Side-chain edits in a minibinder against a bacterial polyketide cyclase

The target is a bacterial polyketide cyclase. Its binding site spans a helix, neighboring strands and several loops, and mixes hydrophobic side chains with charged and polar ones.

Target sequence: MLVNVTTSSVINASVEQVWAKIRDFNGLPNWYPSVIDSHIENGEPSDKIGCIRSFNREDGLSLREQLLGLDDQKYVCTYFLLEPNKPMEDYICTIRLLPITDGDRTYIEWLANFKCLPEEETELRQNLEQVFQVGFDALSKIFSR

Starting minibinder, 63 residues: MTEAEAQDRRLQADFLFFMFLLGPDATPAQIRHFRRFVKRHLRRFPGSRTGRRVLRKVERMLQ

Predicted complex (target, then binder):
């Protein structure tokens, strides 16, 4: 079945500050908790469409993700999960920022589209919502200082 | 929210992600690595109920 999971939050920092923190596809270790290291495969630039980040987490999980889109004008980053490719098949993730003029803050939205078995949807949805919220909490902590 | 509570939520998210992405296909080496990660959490937060629960589940996977 096709699933869309969308989570959102507000970060108490300007859209330019938040975007500067997250736009580097190879920079995930600098802000997302438990990511230890990352490299772009084949030595490609981290802003090249089609480049692949390979990164390791403290818990031993390794992922490979391919950059599908990076829009510095609209603050949109879209990427595809290459590995692991189950139980979420055709997993496409998008991060989008919008400025909130009241207080110069940032609306952040993190969404995923994927295929899964119907019986897996509820747990996958709940897990992804939590994974994305962990990212929002980490960004809020970075900018609360 | 306390640092301990924040780290418990993070551990829970990490465990669920590990289980969904690797779960039945996790190698013993990957499971032992995750166990090491959980034990590190418990050294920092010995009273963590979340950490103890996750550790029990991981250890059952190794039996």
């Amino acid at each position: 079945m096709l699933v869309n999971v969308t989570t959102s939050s507000v970060i108490n920092a300007s859209v330019e500050q938040v975007w500067a923190k997250i736009r580097d596809f190879n920079g995930l270790p600098n802000w997302y908790p438990s990511v230890i290291d990352s490299h772009i495969e084949n030595g490609e630039p981290s802003d090249k469409i089609g480049c692949i980040r390979s990164f390791n987490r403290e818990d031993g999980l390794s992922l490979r993700e391919q950059l599908l889109g990076l829009d510095d004008q609209k603050y949109v980053c879209t990427y595809f999960l290459l590995e692991p490719n189950k139980p979420m098949e055709d997993y496409i993730c998008t991060i989008r920022l919008l400025p909130i003029t009241d207080g110069d803050r940032t609306y952040i939205e993190w969404l995923a589209n994927f295929k899964c078995l119907p019986e897996e949807e509820t747990e996958l949805r709940q897990n992804l919502e939590q994974v994305f919220q962990v990212g929002f909490d980490a960004l809020s902590k970075i900018f609360s200082r | 929210m306390t640092e301990a509570e924040a780290q418990d939520r993070r551990l829970q998210a990490d465990f669920l992600f590990f289980m969904f992405l690797l779960g039945p296909d996790a190698t013993p080496a990957q499971i032992r690595h995750f166990r090491r990660f959980v034990k590190r959490h418990l050294r920092r937060f010995p009273g963590s109920r979340t950490g103890r629960r996750v550790l029990r589940k991981v250890e059952r996977m190794l039996q």

The binder's first helix lies across the site, from target Lys141 and Pro33 at one end to target Leu61 and Leu124 at the other. Its second helix rests on the target's acidic loop at Glu58 and Asp59. Each variant is made from the running best, initially the starting design, and compared with it. All structures and binding effects here are computational estimates that experiments would have to confirm.

The first variant combines E3Q and R10W and is predicted to bind worse. In the starting design, binder Glu3 forms a salt bridge with target Lys141, while binder Arg10 lies against target Pro33 and pairs with Glu58. The edits remove both charges and add a bulky ring. The variant cannot be placed reliably on the target, and neither edit can be singled out.

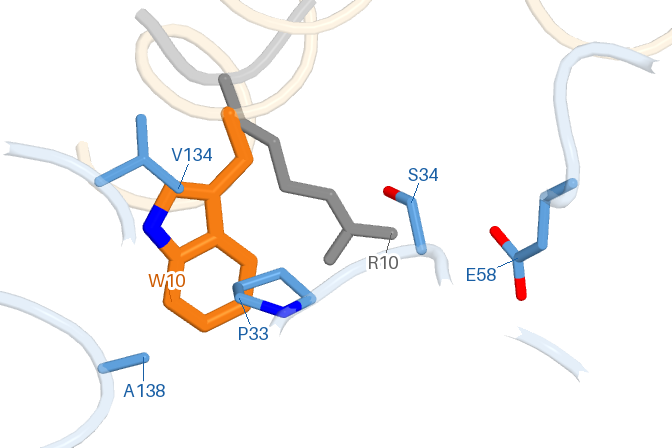
R10W is shown near target Pro33, Ser34 and Glu58, with the old side chain in gray, the new one in orange and target residues in blue. Here and below, any dashes link polar atoms that lie close in one sampled model; the discussion ignores those that don't recur across predictions.

Pairing R10H with A13L also gives worse predicted binding. Binder Ala13 sits against target Gln130, where leucine may be too large, and histidine puts a rigid ring where Arg10 met target Pro33. Without a dependable model of the complex, crowding is only a possibility.

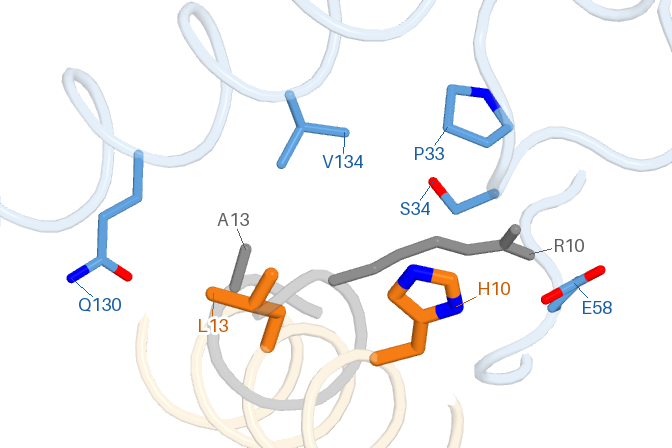
A13L and R10H are shown with target Pro33, Glu58, Gln130 and Val134.

F17R, made alone, is predicted to bind worse. Binder Phe17 nestles among target Leu61, Leu63, Val131 and Arg57. No clear binding arrangement emerges for the variant, but the likely problem is a positive charge placed in a largely hydrophobic pocket, beside another arginine.

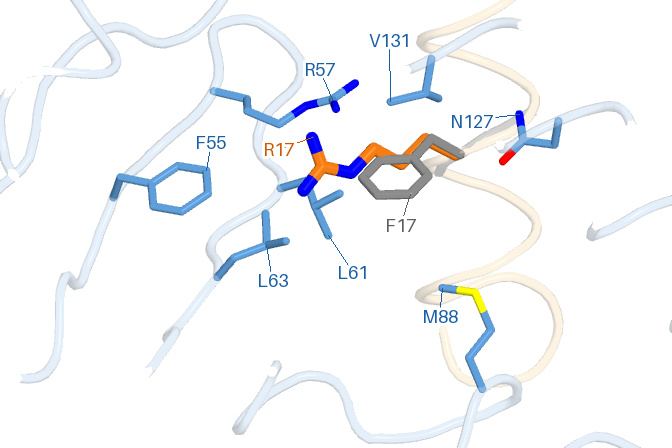
F17R is overlaid on the earlier design's pose, among target Arg57, Leu61, Leu63 and Val131.

With F20S and F34I together, the design is predicted to bind worse. Binder Phe20 covers target Glu123, Leu124 and Asn127, and binder Phe34 leans on target Asp59. Both rings give way to smaller side chains whose contacts are uncertain, so the loss could come from either helix.

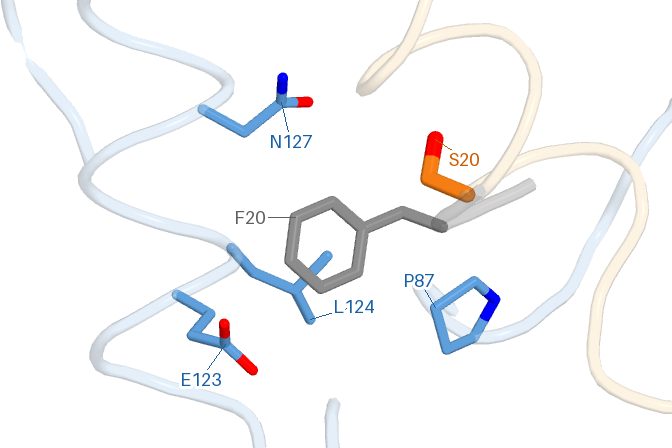
F20S is overlaid on the earlier design's pose, beside target Pro87, Glu123, Leu124 and Asn127.

The F37Y variant is predicted to bind better. Like the phenylalanine before it, binder Tyr37 lies against target Glu58 and Asp59, and its hydroxyl adds a hydrogen bond to target Ser34. A ring with a polar tip plausibly suits this polar edge because it keeps the packing while offering a bonding group. F37Y is carried forward.

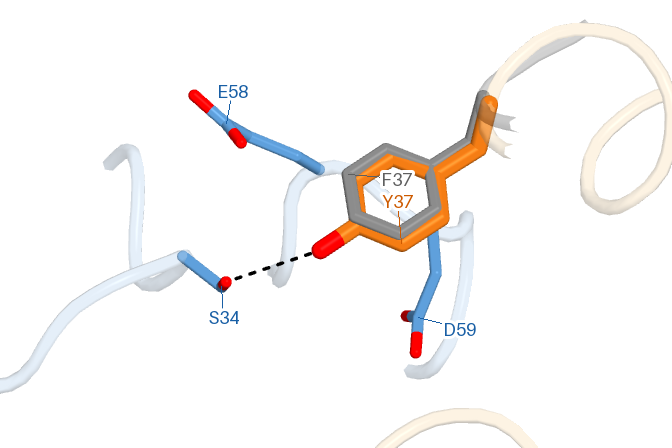
F37Y is shown with target Ser34, Glu58 and Asp59.

F20A leaves predicted binding about the same. Binder Phe20 contacts target Pro87, Glu123, Leu124 and Asn127, whereas alanine only grazes that surface. Nearby, a backbone hydrogen bond with target Asn127 passes from binder Ala13 to Leu16, and binder Phe17 gains contact with target Arg57. Either the ring contributes little or these adjustments compensate. The running best keeps Phe20.

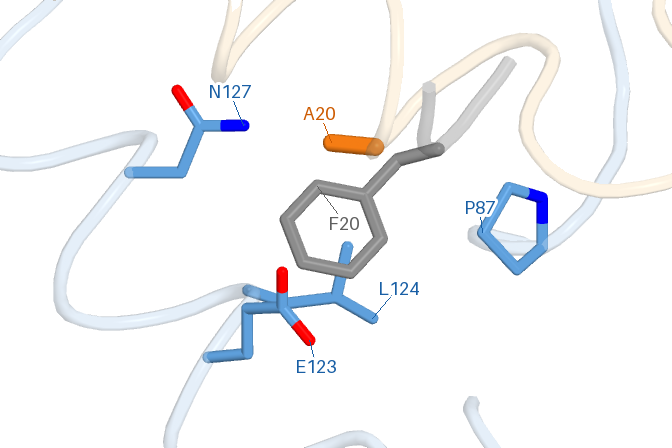
F20A is shown with target Pro87, Glu123, Leu124 and Asn127.

A variant carrying D14E and F34Y is predicted to bind far worse. Binder Asp14 forms a salt bridge with target Arg57 while sitting close to the negative charge of target Asp59, which binder Phe34 also touches. A longer acid or an added hydroxyl could upset this close arrangement, though no trustworthy structure shows how. Even chemically conservative edits can be costly.

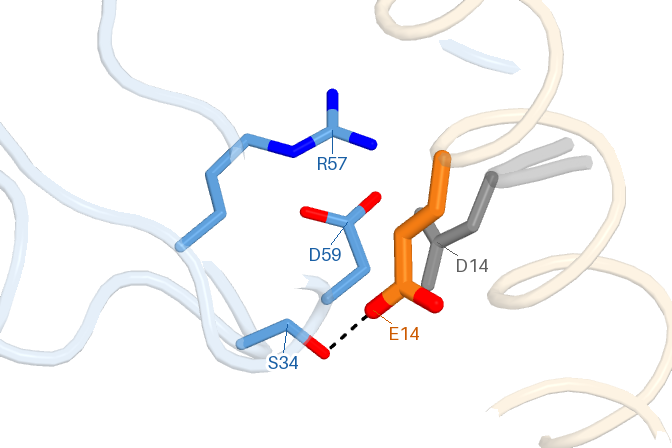
D14E is shown with target Ser34, Arg57 and Asp59.

A13H with L21V makes predicted binding worse. Binder Ala13 touches target Gln130 and has a backbone hydrogen bond with Asn127, while binder Leu21 reaches target Leu61 and Pro84. Histidine may crowd the target helix, or the shorter valine may fall short of its hydrophobic partners. The variant's placement is too uncertain to decide.

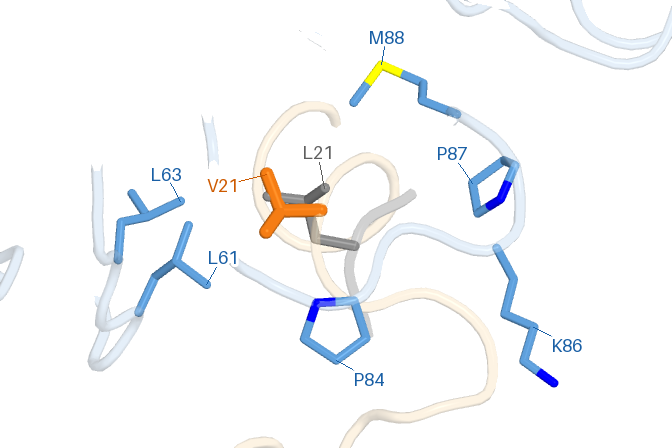
L21V is shown near target Leu61, Leu63 and Pro84.

After E3W, predicted binding is essentially unchanged. The salt bridge from binder Glu3 to target Lys141 gives way to a glancing tryptophan contact. Binder Leu21 also trades target Pro84 for Leu63, and binder Ala13 loses its bond with target Asn127. This peripheral charge pair appears dispensable, but the large ring brings no advantage, so Glu3 stays.

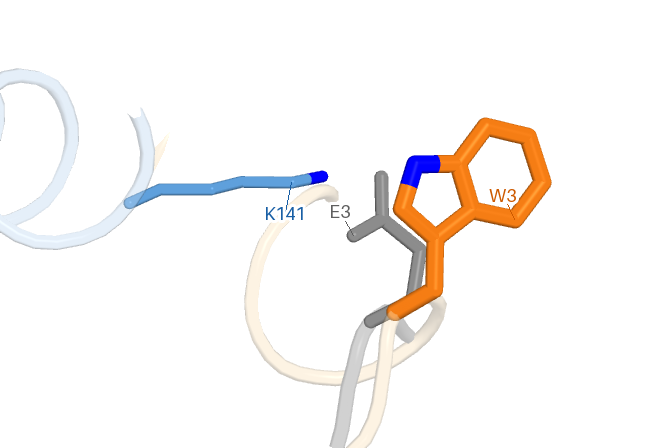
E3W is shown beside target Lys141.

Combining M1H and F20M yields a variant predicted to bind better. Binder Met1 only brushed target Asp137, and His1 has no lasting contact. Binder Met20 keeps target Leu124 and Asn127 but exchanges Pro87 and Glu123 for Met88 and Leu128. Among other small shifts, binder Ala13 moves from target Gln130 to Val134.

A flexible methionine seems able to reach hydrophobic residues that the rigid ring misses. That makes F20M the likelier contributor, although no variant isolates it. Both edits join F37Y in the running best.

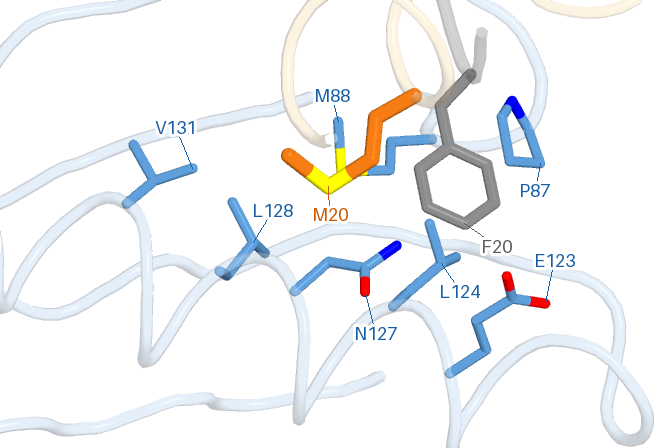
F20M is shown among target Met88, Leu124, Asn127 and Leu128.

The single edit D14S is predicted to make binding far worse. In the running best, binder Asp14 has a hydrogen bond to target Ser34 as well as its salt bridge to Arg57. Serine forms hydrogen bonds to target Arg57 and Asp59, but the binder shifts, with its Ala13 leaving target Val134 and its Leu16 leaving target Gln130. Binder Arg9 gains contacts with target Gln130 and Gln133. The aspartate probably anchors the helix, a role worth more than relief from the like charge of target Asp59.

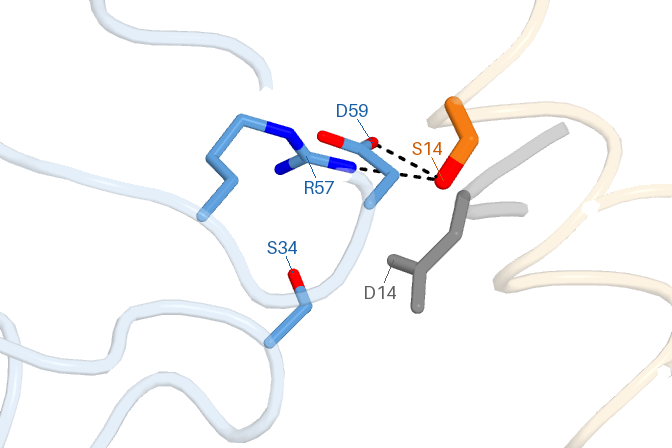
D14S is shown with target Ser34, Arg57 and Asp59.

When R10E accompanies D14A, the design is predicted to bind far worse. Binder Arg10 had engaged target Pro33, Ser34 and Glu58, and glutamate there would face a like charge. Alanine at binder position 14 cannot pair with target Arg57. No convincing complex is obtained, and although D14S suggests that losing the aspartate could be enough, the two effects are not separated.

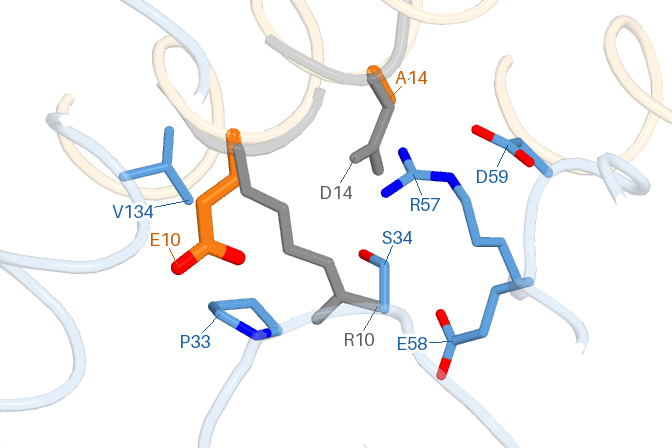
R10E and D14A are shown with target Pro33, Ser34, Arg57, Glu58 and Asp59.

F17W together with F34N is also predicted to bind far worse. Tryptophan may be too large for the space binder Phe17 fills among target Leu61, Leu63 and Val131, while asparagine removes the ring that rests on target Asp59. Either could matter, and the new contacts cannot be established.

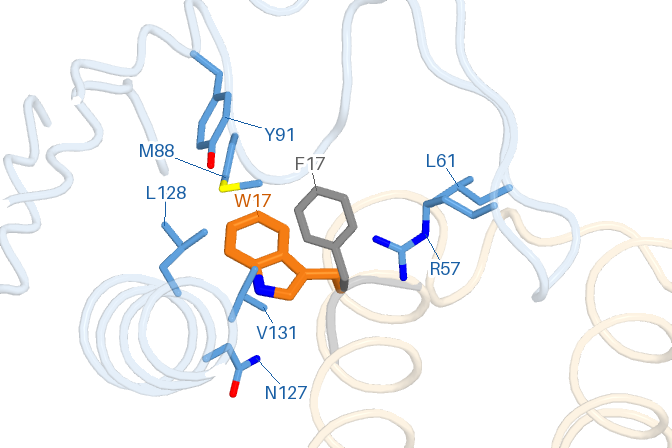
F17W is overlaid on the earlier design's pose, near target Arg57, Leu61, Met88 and Val131.

For Y37H, the prediction is worse binding. Binder His37 touches target Glu58 and Asp59 just as Tyr37 does, and the tyrosine's bond to target Ser34 is absent from this model of the running best. The local contacts therefore do not explain the result. Farther away, binder Ala13 and Leu16 lose contact with target Val134 and Gln130, which may indicate a less well seated first helix. Tyr37 stays.

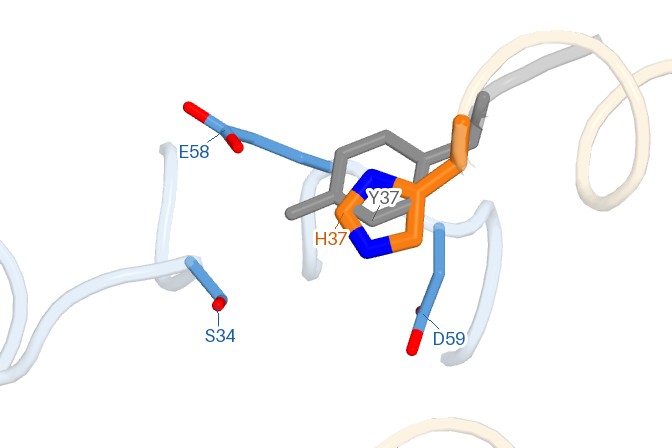
Y37H is shown with target Ser34, Glu58 and Asp59.

With A6F, the design is predicted to bind far better. Binder Ala6 has no consistent partner, whereas phenylalanine reaches Pro33 on a target loop and Asp137, Ala138 and Lys141 on the target helix. The ring appears to fill vacant space, meeting proline, alanine and the carbon portions of the charged side chains. Backbone hydrogen bonds also appear between binder Asp14 and target Arg57 and between binder His33 and target Glu58, and binder Leu21 regains target Pro84. A6F enters the running best.

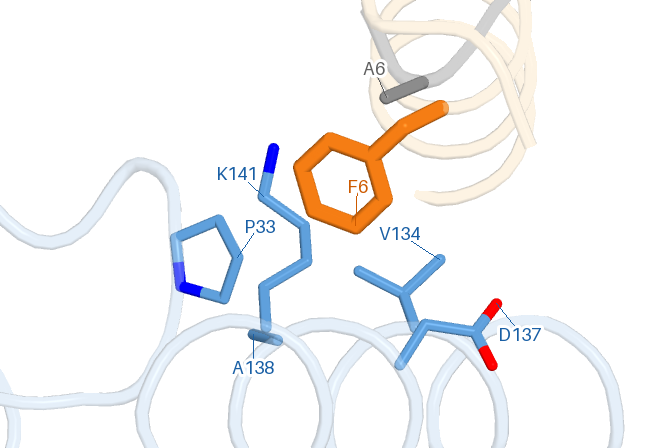
A6F is shown among target Pro33, Asp137, Ala138 and Lys141.

H1M paired with R10V is predicted to bind better. The restored binder Met1 now lies against target Asp137. Binder Val10 keeps the contact with target Pro33 but gives up arginine's hydrogen bond to Ser34 and salt bridge to Glu58. Elsewhere, binder Arg40 gains a hydrogen bond to the backbone of target Glu58, binder Leu21 loses target Leu63, and the intermittent bond from binder Tyr37 to target Ser34 drops out.

The salt bridge at binder position 10 thus seems unnecessary, and a compact nonpolar side chain may suit the neighboring proline. The gain could come from either edit, and both are kept.

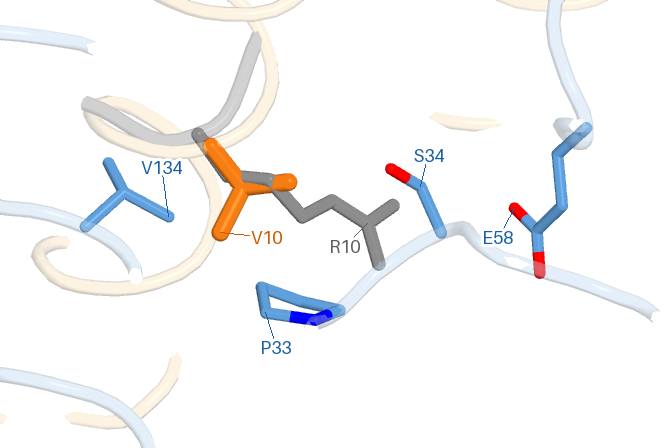
R10V is shown with target Pro33, Ser34, Glu58 and Val134.

This variant is the best overall. It differs from the start by A6F, R10V, F20M and F37Y, has a confidently modelled interface, and is predicted to bind far better than the starting design.

Final sequence: MTEAEFQDRVLQADFLFFMMLLGPDATPAQIRHFRRYVKRHLRRFPGSRTGRRVLRKVERMLQ

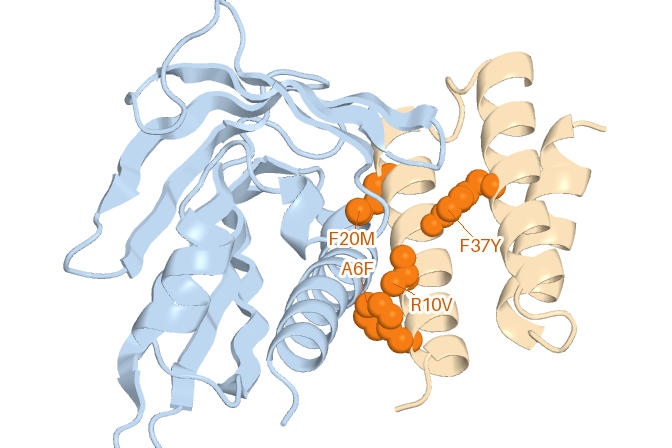
The whole final complex is shown with the target in pale blue, the binder in pale orange and the side chains that differ from the start as orange spheres.

Against this target, the predictions favor a first helix built around binder Phe6, Asp14 and Phe17. Position 6 benefits from a ring between target Pro33 and the target helix, position 14 from a short acid facing target Arg57, and position 17 from phenylalanine against target Leu61, Leu63 and Val131. On the binder's second helix, tyrosine at position 37 is preferred to phenylalanine or histidine beside the acidic loop. With less certainty, because the edits came in pairs, the predictions also favor a compact valine at binder position 10, a small alanine at 13, a flexible methionine at 20, leucine at 21 and phenylalanine at 34. Binder position 3 appears more tolerant.

The clearest things to avoid are trading binder Asp14 for a small neutral residue and putting a positive charge in place of Phe17. Paired edits also caution against lengthening Asp14, enlarging Ala13 or Phe17, shortening Leu21, replacing Phe34, or placing a ring or an acid at binder position 10.